# Side-chain preferences of a minibinder against an archaeal HPt domain

A phenylalanine near the N-terminus of the target, an archaeal HPt domain-containing protein, stood out in a largely helical site, where it lay among methionine, leucine and valine side chains bordered by charged residues. An 89-residue minibinder faced this surface with its second and third helices.

Target sequence: MSDEFIKVSTQEINEEIALIKKILESCNTDSDISKNSQDIEGHIHKIKGLAPMMGKPGIGEIAALNDTLLNHIMEGQNMEGILTILTESTVFMTNSMNGHEQNTNELKQKMETNYSKYLD

Starting binder sequence: SFLEKLLALIENEKNELKADYPEVFDELIEELYPNLAQFARSRVAAGESDASVFDQVLTVIDVIEKAVDELWDEATGTSGGSRRARRRR

Folding the sequences together gives this model.
């Protein structure tokens, strides 16, 4: 894998994570996620595509689940607890990008348990 | 098939990028695009929708182009300014 591609894709992913964090800092309730869902989904979708290509498949899996949930929210579905889930997802992604090993399966199972209706 | 059309698009984008940059970058470009083709195959094999795979491939192409451009800027000793304007051909 090209070192320059990894460098640029790392920069892009970190920028997308930072933009998501900024949006989430302005959110106090789950309905605030609904208001911002299109913007958040746009950032998540970029991370979903880039992370597997640059050697971060765990981030890719979390982003894919986030993207699926956000698409349902944009279609009008309400998801109790989604602000917490997205906050935990960005912490997971941030730590993984900084070289800290994260338990991908724990967060993945939490989303699958809470939102199984939407993830199949 | 969608995959055949997508792989043809990836090949065309590779050849266009090689034409837009000096030959010294050909080896880098020829390294990255087979990886993208493999990525596209894996996303289709995983059962992802055509639209999702297409958008992910375009996202990766944009990053590849940015990586090549940053190397070219570094080699020419320029920084800042209107880098996007120099892409128009």

Binding was never measured, and every structure and outcome described here came from a computational prediction. In each round, one replacement was made in the working design, the best binder up to that point, and the variant was compared with it.

## The face of helix 3

V60L, in the middle of binder helix 3, was predicted to be strongly deleterious. The valine had rested against target F5 and M53, whereas the leucine variant could not be placed on the target with confidence. Both side chains are hydrophobic, so the likely difficulty was the greater reach of leucine in a confined space.

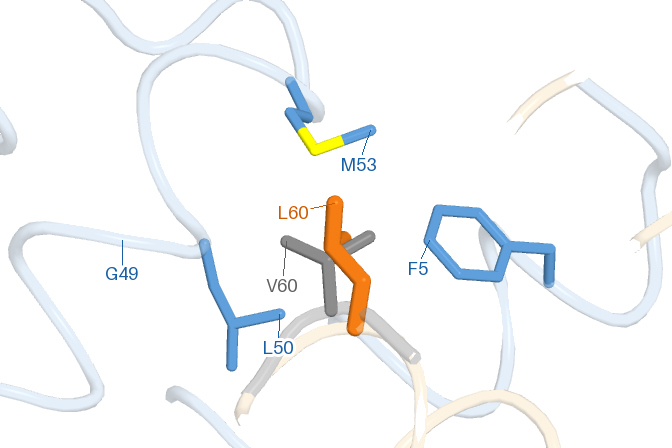
V60L beside target F5, G49, L50 and M53, with the old side chain in gray, the new one in orange and target residues in blue. The close-ups each come from a single predicted structure, whose polar contacts are dashed; only those that persist from model to model count as bonds in the text.

With D55L, predicted binding was unchanged, and the aspartate was retained. Either side chain, early in helix 3, only grazed target H45. Binder Q56 gained contact with that histidine while binder L32 lost target S2. The position was apparently too peripheral for added hydrophobic surface to matter.

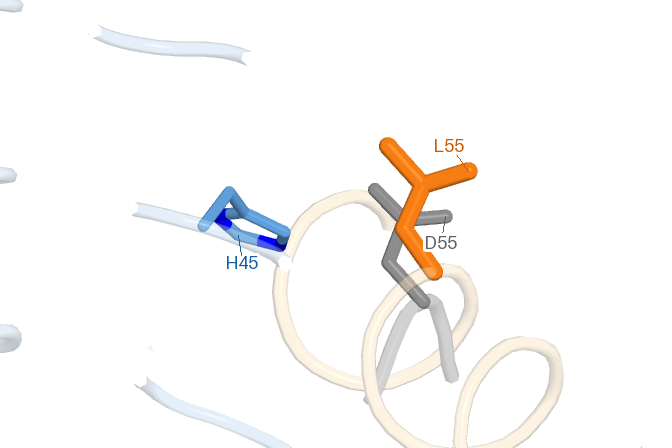
D55L next to target H45.

K66N came out far behind in the prediction. Further along helix 3, the lysine had lain against target V8 and formed a salt bridge with target E12. Asparagine is short and uncharged, and probably could serve neither role; the model found no reliable arrangement for this complex.

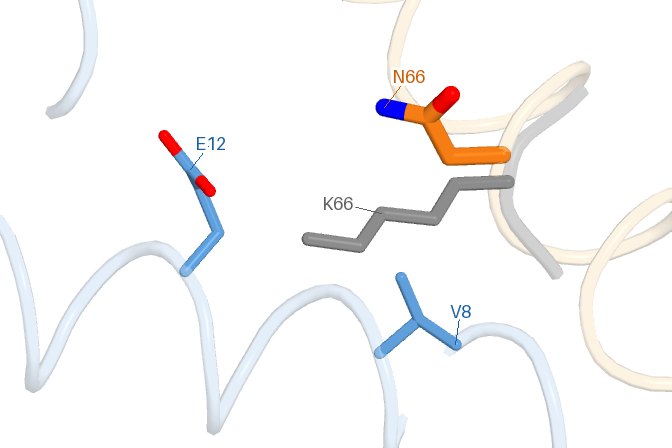
K66N with target V8 and E12.

## The hydrophobic patch and its margins

L36V, on helix 2, greatly reduced predicted binding. The leucine had made only glancing contact with target M53, yet the valine variant had no dependable docked position. Target contacts did not explain so large an effect. Leucine may have supported the packing of the binder's own helices.

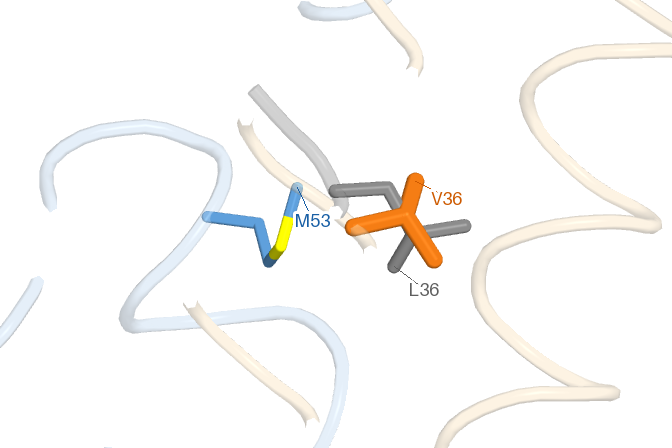
L36V near target M53.

V63R made the design much less likely to bind, by the model. This helix 3 valine had nestled among target F5, V8, S9 and L50, and with arginine the binder's placement became uncertain. A long, charged side chain presumably found neither room nor adequate solvation in that mostly nonpolar hollow.

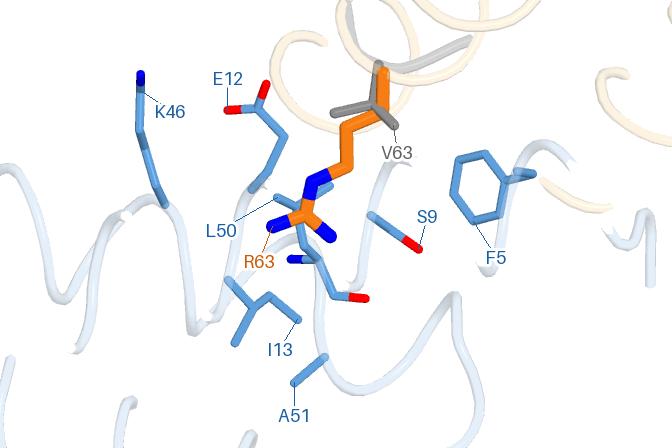
V63R laid onto the earlier design's pose, among target F5, S9, E12, I13, K46, L50 and A51.

N35R was predicted to be helpful and entered the working design. On helix 2, the asparagine had scarcely reached target M1 and M53, while arginine lay against both, plausibly because its longer aliphatic stem suited the methionines. Nearby, binder L28 met target S2 and binder E31 met target M1, although binder L32 lost its contact with the serine.

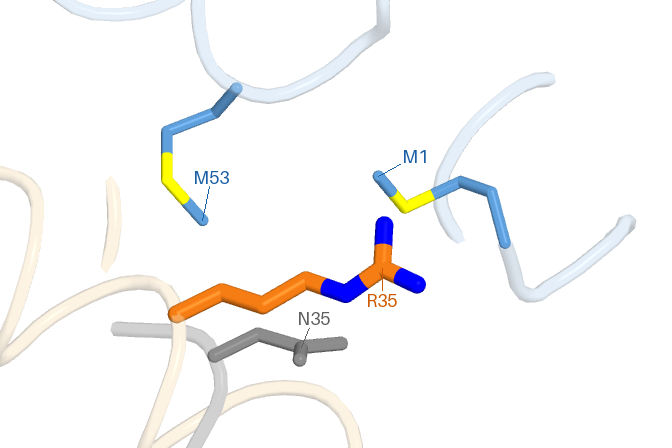
N35R with target M1 and M53.

L36K, tried on this new background, was predicted to be very harmful. Once lysine replaced the leucine that had brushed target M53, no convincing complex emerged. As with valine, disturbed packing within the binder was a possible cause, here with the added cost of a charge in place of a nonpolar group.

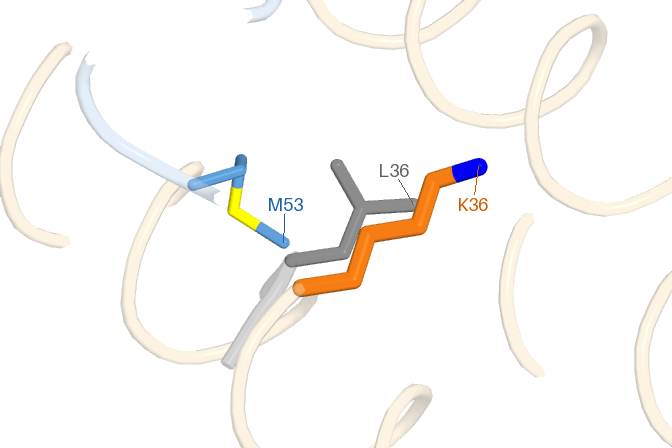
L36K near target M53.

Predicted binding fell sharply with T59M. The helix 3 threonine had touched target K46 and L50, but methionine kept only the lysine contact. Although larger and more hydrophobic, it seemed unable to occupy the space beside the target leucine as the compact, branched threonine had.

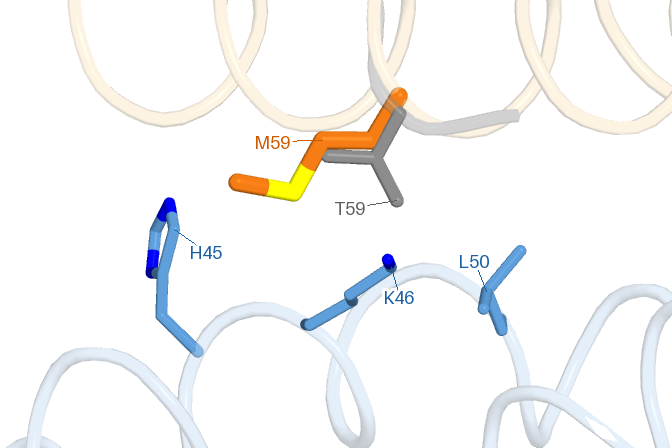
T59M with target H45, K46 and L50.

L36I came out well behind the working design in the prediction. Leucine's light touch on target M53 again gave way to a complex that could not be modelled confidently. Isoleucine matches leucine in size and hydrophobicity, so the valine, lysine and isoleucine results together suggested a need for leucine's particular shape.

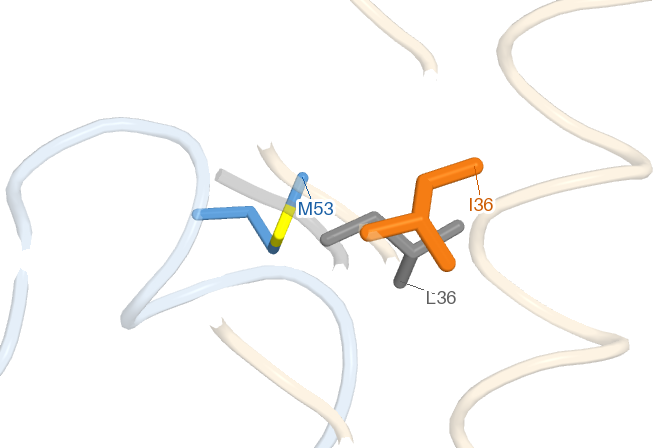
L36I near target M53.

A67M was predicted to be highly deleterious. Methionine contacted target E4, F5 and V8 from helix 3, just as alanine had, and binder K66 gained packing against target E12. On helix 2, however, binder L28 and E31 lost their hold on target S2 and M1, respectively. The extra bulk may have displaced the target's N-terminal segment.

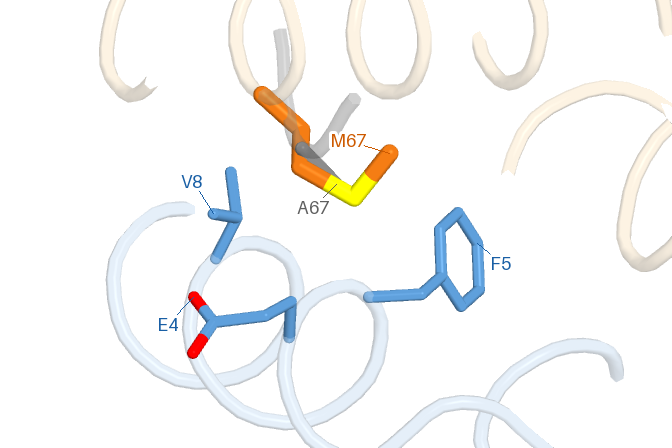
A67M against target E4, F5 and V8.

## Helix 2 and the target's N-terminus

E31S reduced predicted binding. The glutamate had leaned on target M1 and hydrogen-bonded to its backbone, whereas serine made no lasting contact, and binder L28 also parted from target S2. Serine was probably too short to secure the end of the target chain.

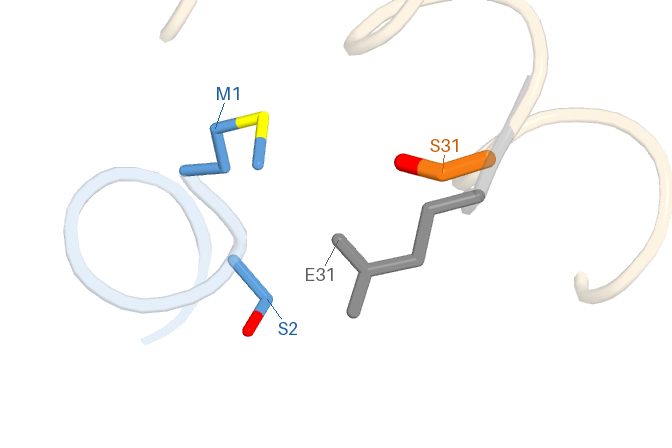
E31S with target M1 and S2.

F39L improved predicted binding and was carried forward alongside N35R. The helix 2 phenylalanine had covered target G49, P52 and M53; leucine kept the proline and methionine. In addition, binder L36 settled against target M53, and binder R43 lay along target K48 with a hydrogen bond to its backbone. Removing the rigid ring may have let this stretch of helix sit closer.

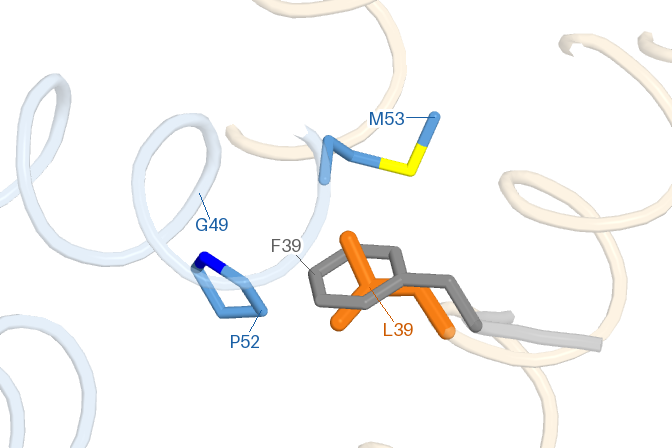
F39L with target G49, P52 and M53.

L28D came out ahead in the prediction and joined the working design. Leucine had contacted only target S2, while aspartate also reached target M1. A carboxylate might suit the polar, positively charged start of a chain, although no salt bridge was seen. Elsewhere, binder I29 met target S2, binder D55 packed against and hydrogen-bonded to target H45, and binder A67 lost target V8, so the benefit may have been spread across the interface.

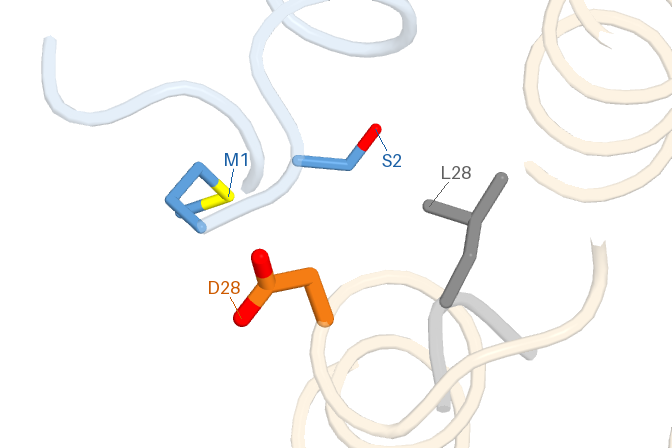
L28D beside target M1 and S2.

## The rim of the interface

E74P was predicted to be neutral and was not adopted. Late in helix 3, the glutamate had sat near the like charge of target E4, and proline made no persistent contact. Proline usually disrupts helices, but any distortion here perhaps fell too far from the main contacts to matter.

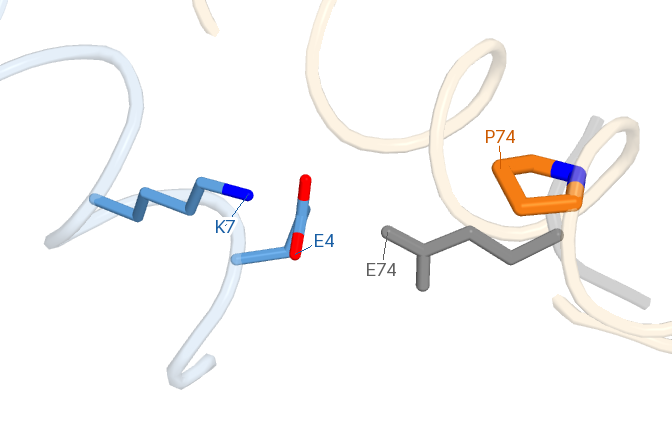
E74P near target E4 and K7.

E74S left predicted binding unchanged, and the glutamate stayed. Serine also removed the charge near target E4 without forming a stable contact, while the hydrogen bond from binder D55 to target H45 disappeared. The two replacements at this position implied that the repulsion cost little.

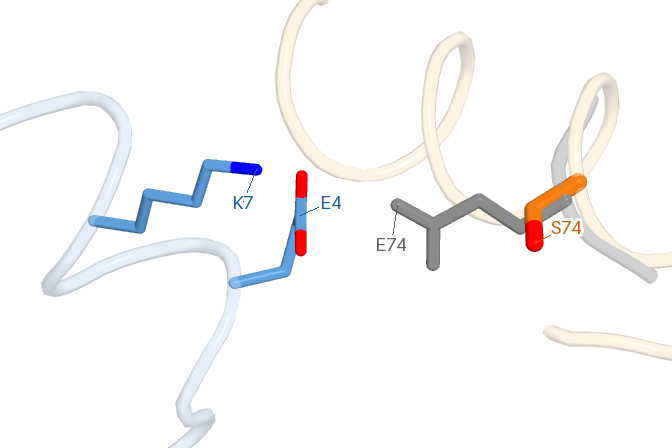
E74S near target E4 and K7.

E70R was predicted to be harmless, but offered no advantage and was set aside. The helix 3 glutamate had lain against target E4 despite their shared charge. Arginine kept that contact, reached target V8 and hydrogen-bonded to target Q11. At an edge where water competes for polar groups, such additions may have been worth little.

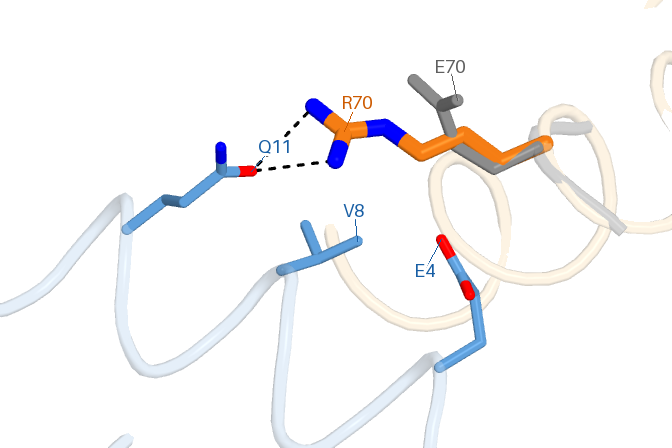
E70R with target E4, V8 and Q11.

R35V came out level in the prediction, so arginine remained. By this round, the helix 2 arginine touched target M1 and M53 and hydrogen-bonded to the backbone of target P52 and M53. Valine preserved only the packing against M53, which suggested that the other interactions were dispensable in this background.

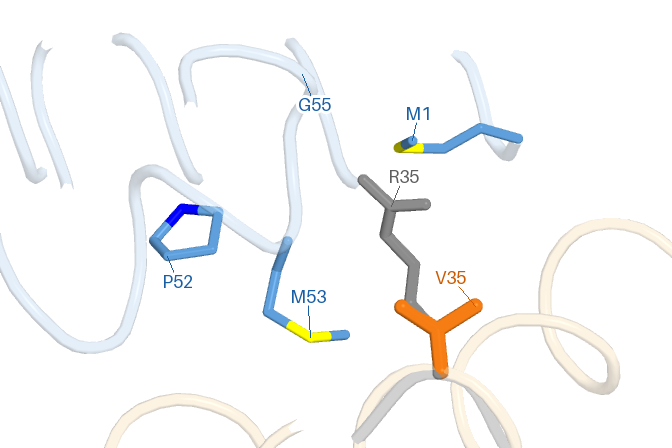
R35V with target M1, P52, M53 and G55.

By the model, E70Y made the design neither more nor less likely to bind, and it was not kept. Tyrosine maintained the glutamate's contact with target E4 without the like charge. As with arginine, relieving that repulsion seemed to matter little.

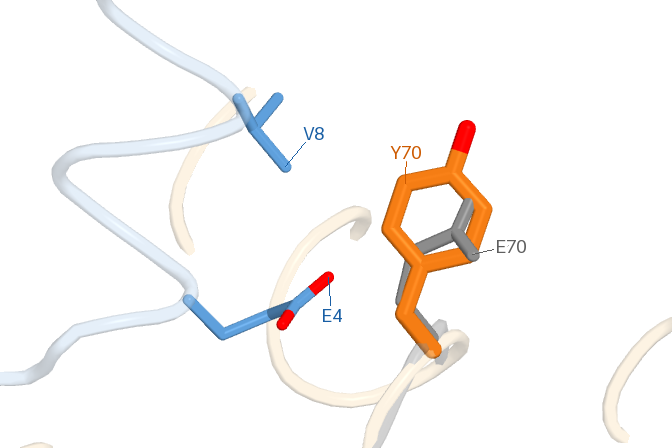
E70Y beside target E4 and V8.

R35N, a return to the starting residue, was predicted to be neutral, leaving the working design as it was. Asparagine rested on target M53 but lacked the arginine's backbone hydrogen bonds and its contact with target M1. Since N35R had earlier been predicted to help, the intervening F39L and L28D may have lessened the dependence on this position.

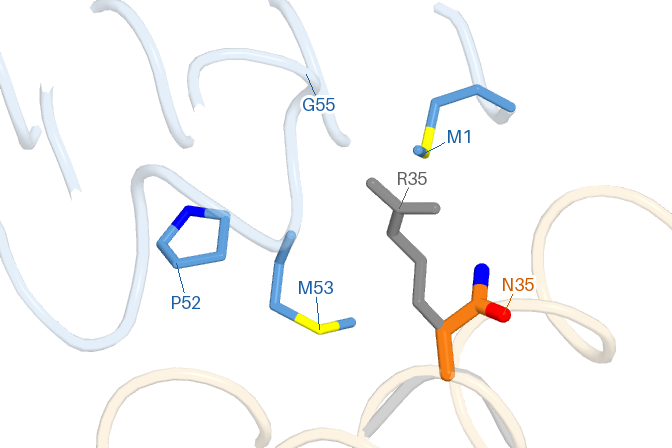
R35N with target M1, P52, M53 and G55.

## The interface as a whole

The best design overall carried L28D/N35R/F39L, all on helix 2. It came out far ahead of the starting binder in the prediction, and its interface was modelled with confidence.

Final binder sequence: SFLEKLLALIENEKNELKADYPEVFDEDIEELYPRLAQLARSRVAAGESDASVFDQVLTVIDVIEKAVDELWDEATGTSGGSRRARRRR

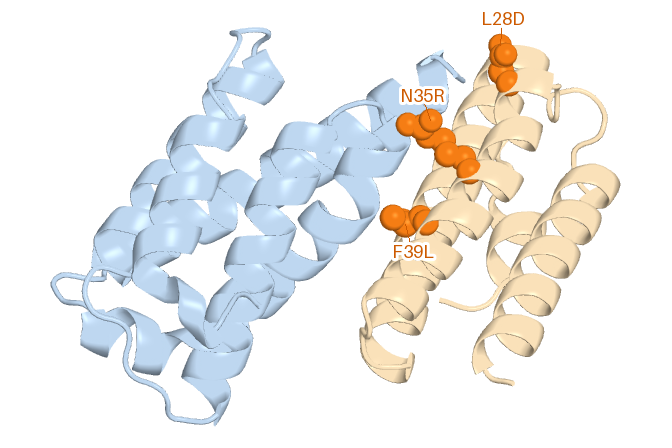
The final complex, with the target in pale blue, the binder in pale orange and the side chains that differ from the start as orange spheres.

The predictions favored compact side chains where helix 3 crossed the target's hydrophobic patch: binder T59 against target K46 and L50, and binder V60, V63 and A67 around target F5. Every larger residue tried at these positions was predicted to be strongly harmful. Beside them, binder K66 was much preferred to asparagine, consistent with a need for a long, positive side chain spanning target V8 and E12.

On helix 2, the model favored leucine at position 36, where even isoleucine was a replacement to avoid, and leucine over phenylalanine at position 39, facing target P52 and M53. It also preferred acidic residues at binder positions 28 and 31, next to target M1 and S2. Binder positions 55, 70 and 74 tolerated the replacements tried, as did position 35 once D28 and L39 were present. Overall, the predictions favored a close-fitting hydrophobic centre, free of added bulk or charge, with a lysine directed at target E12 and carboxylates facing the target's N-terminus.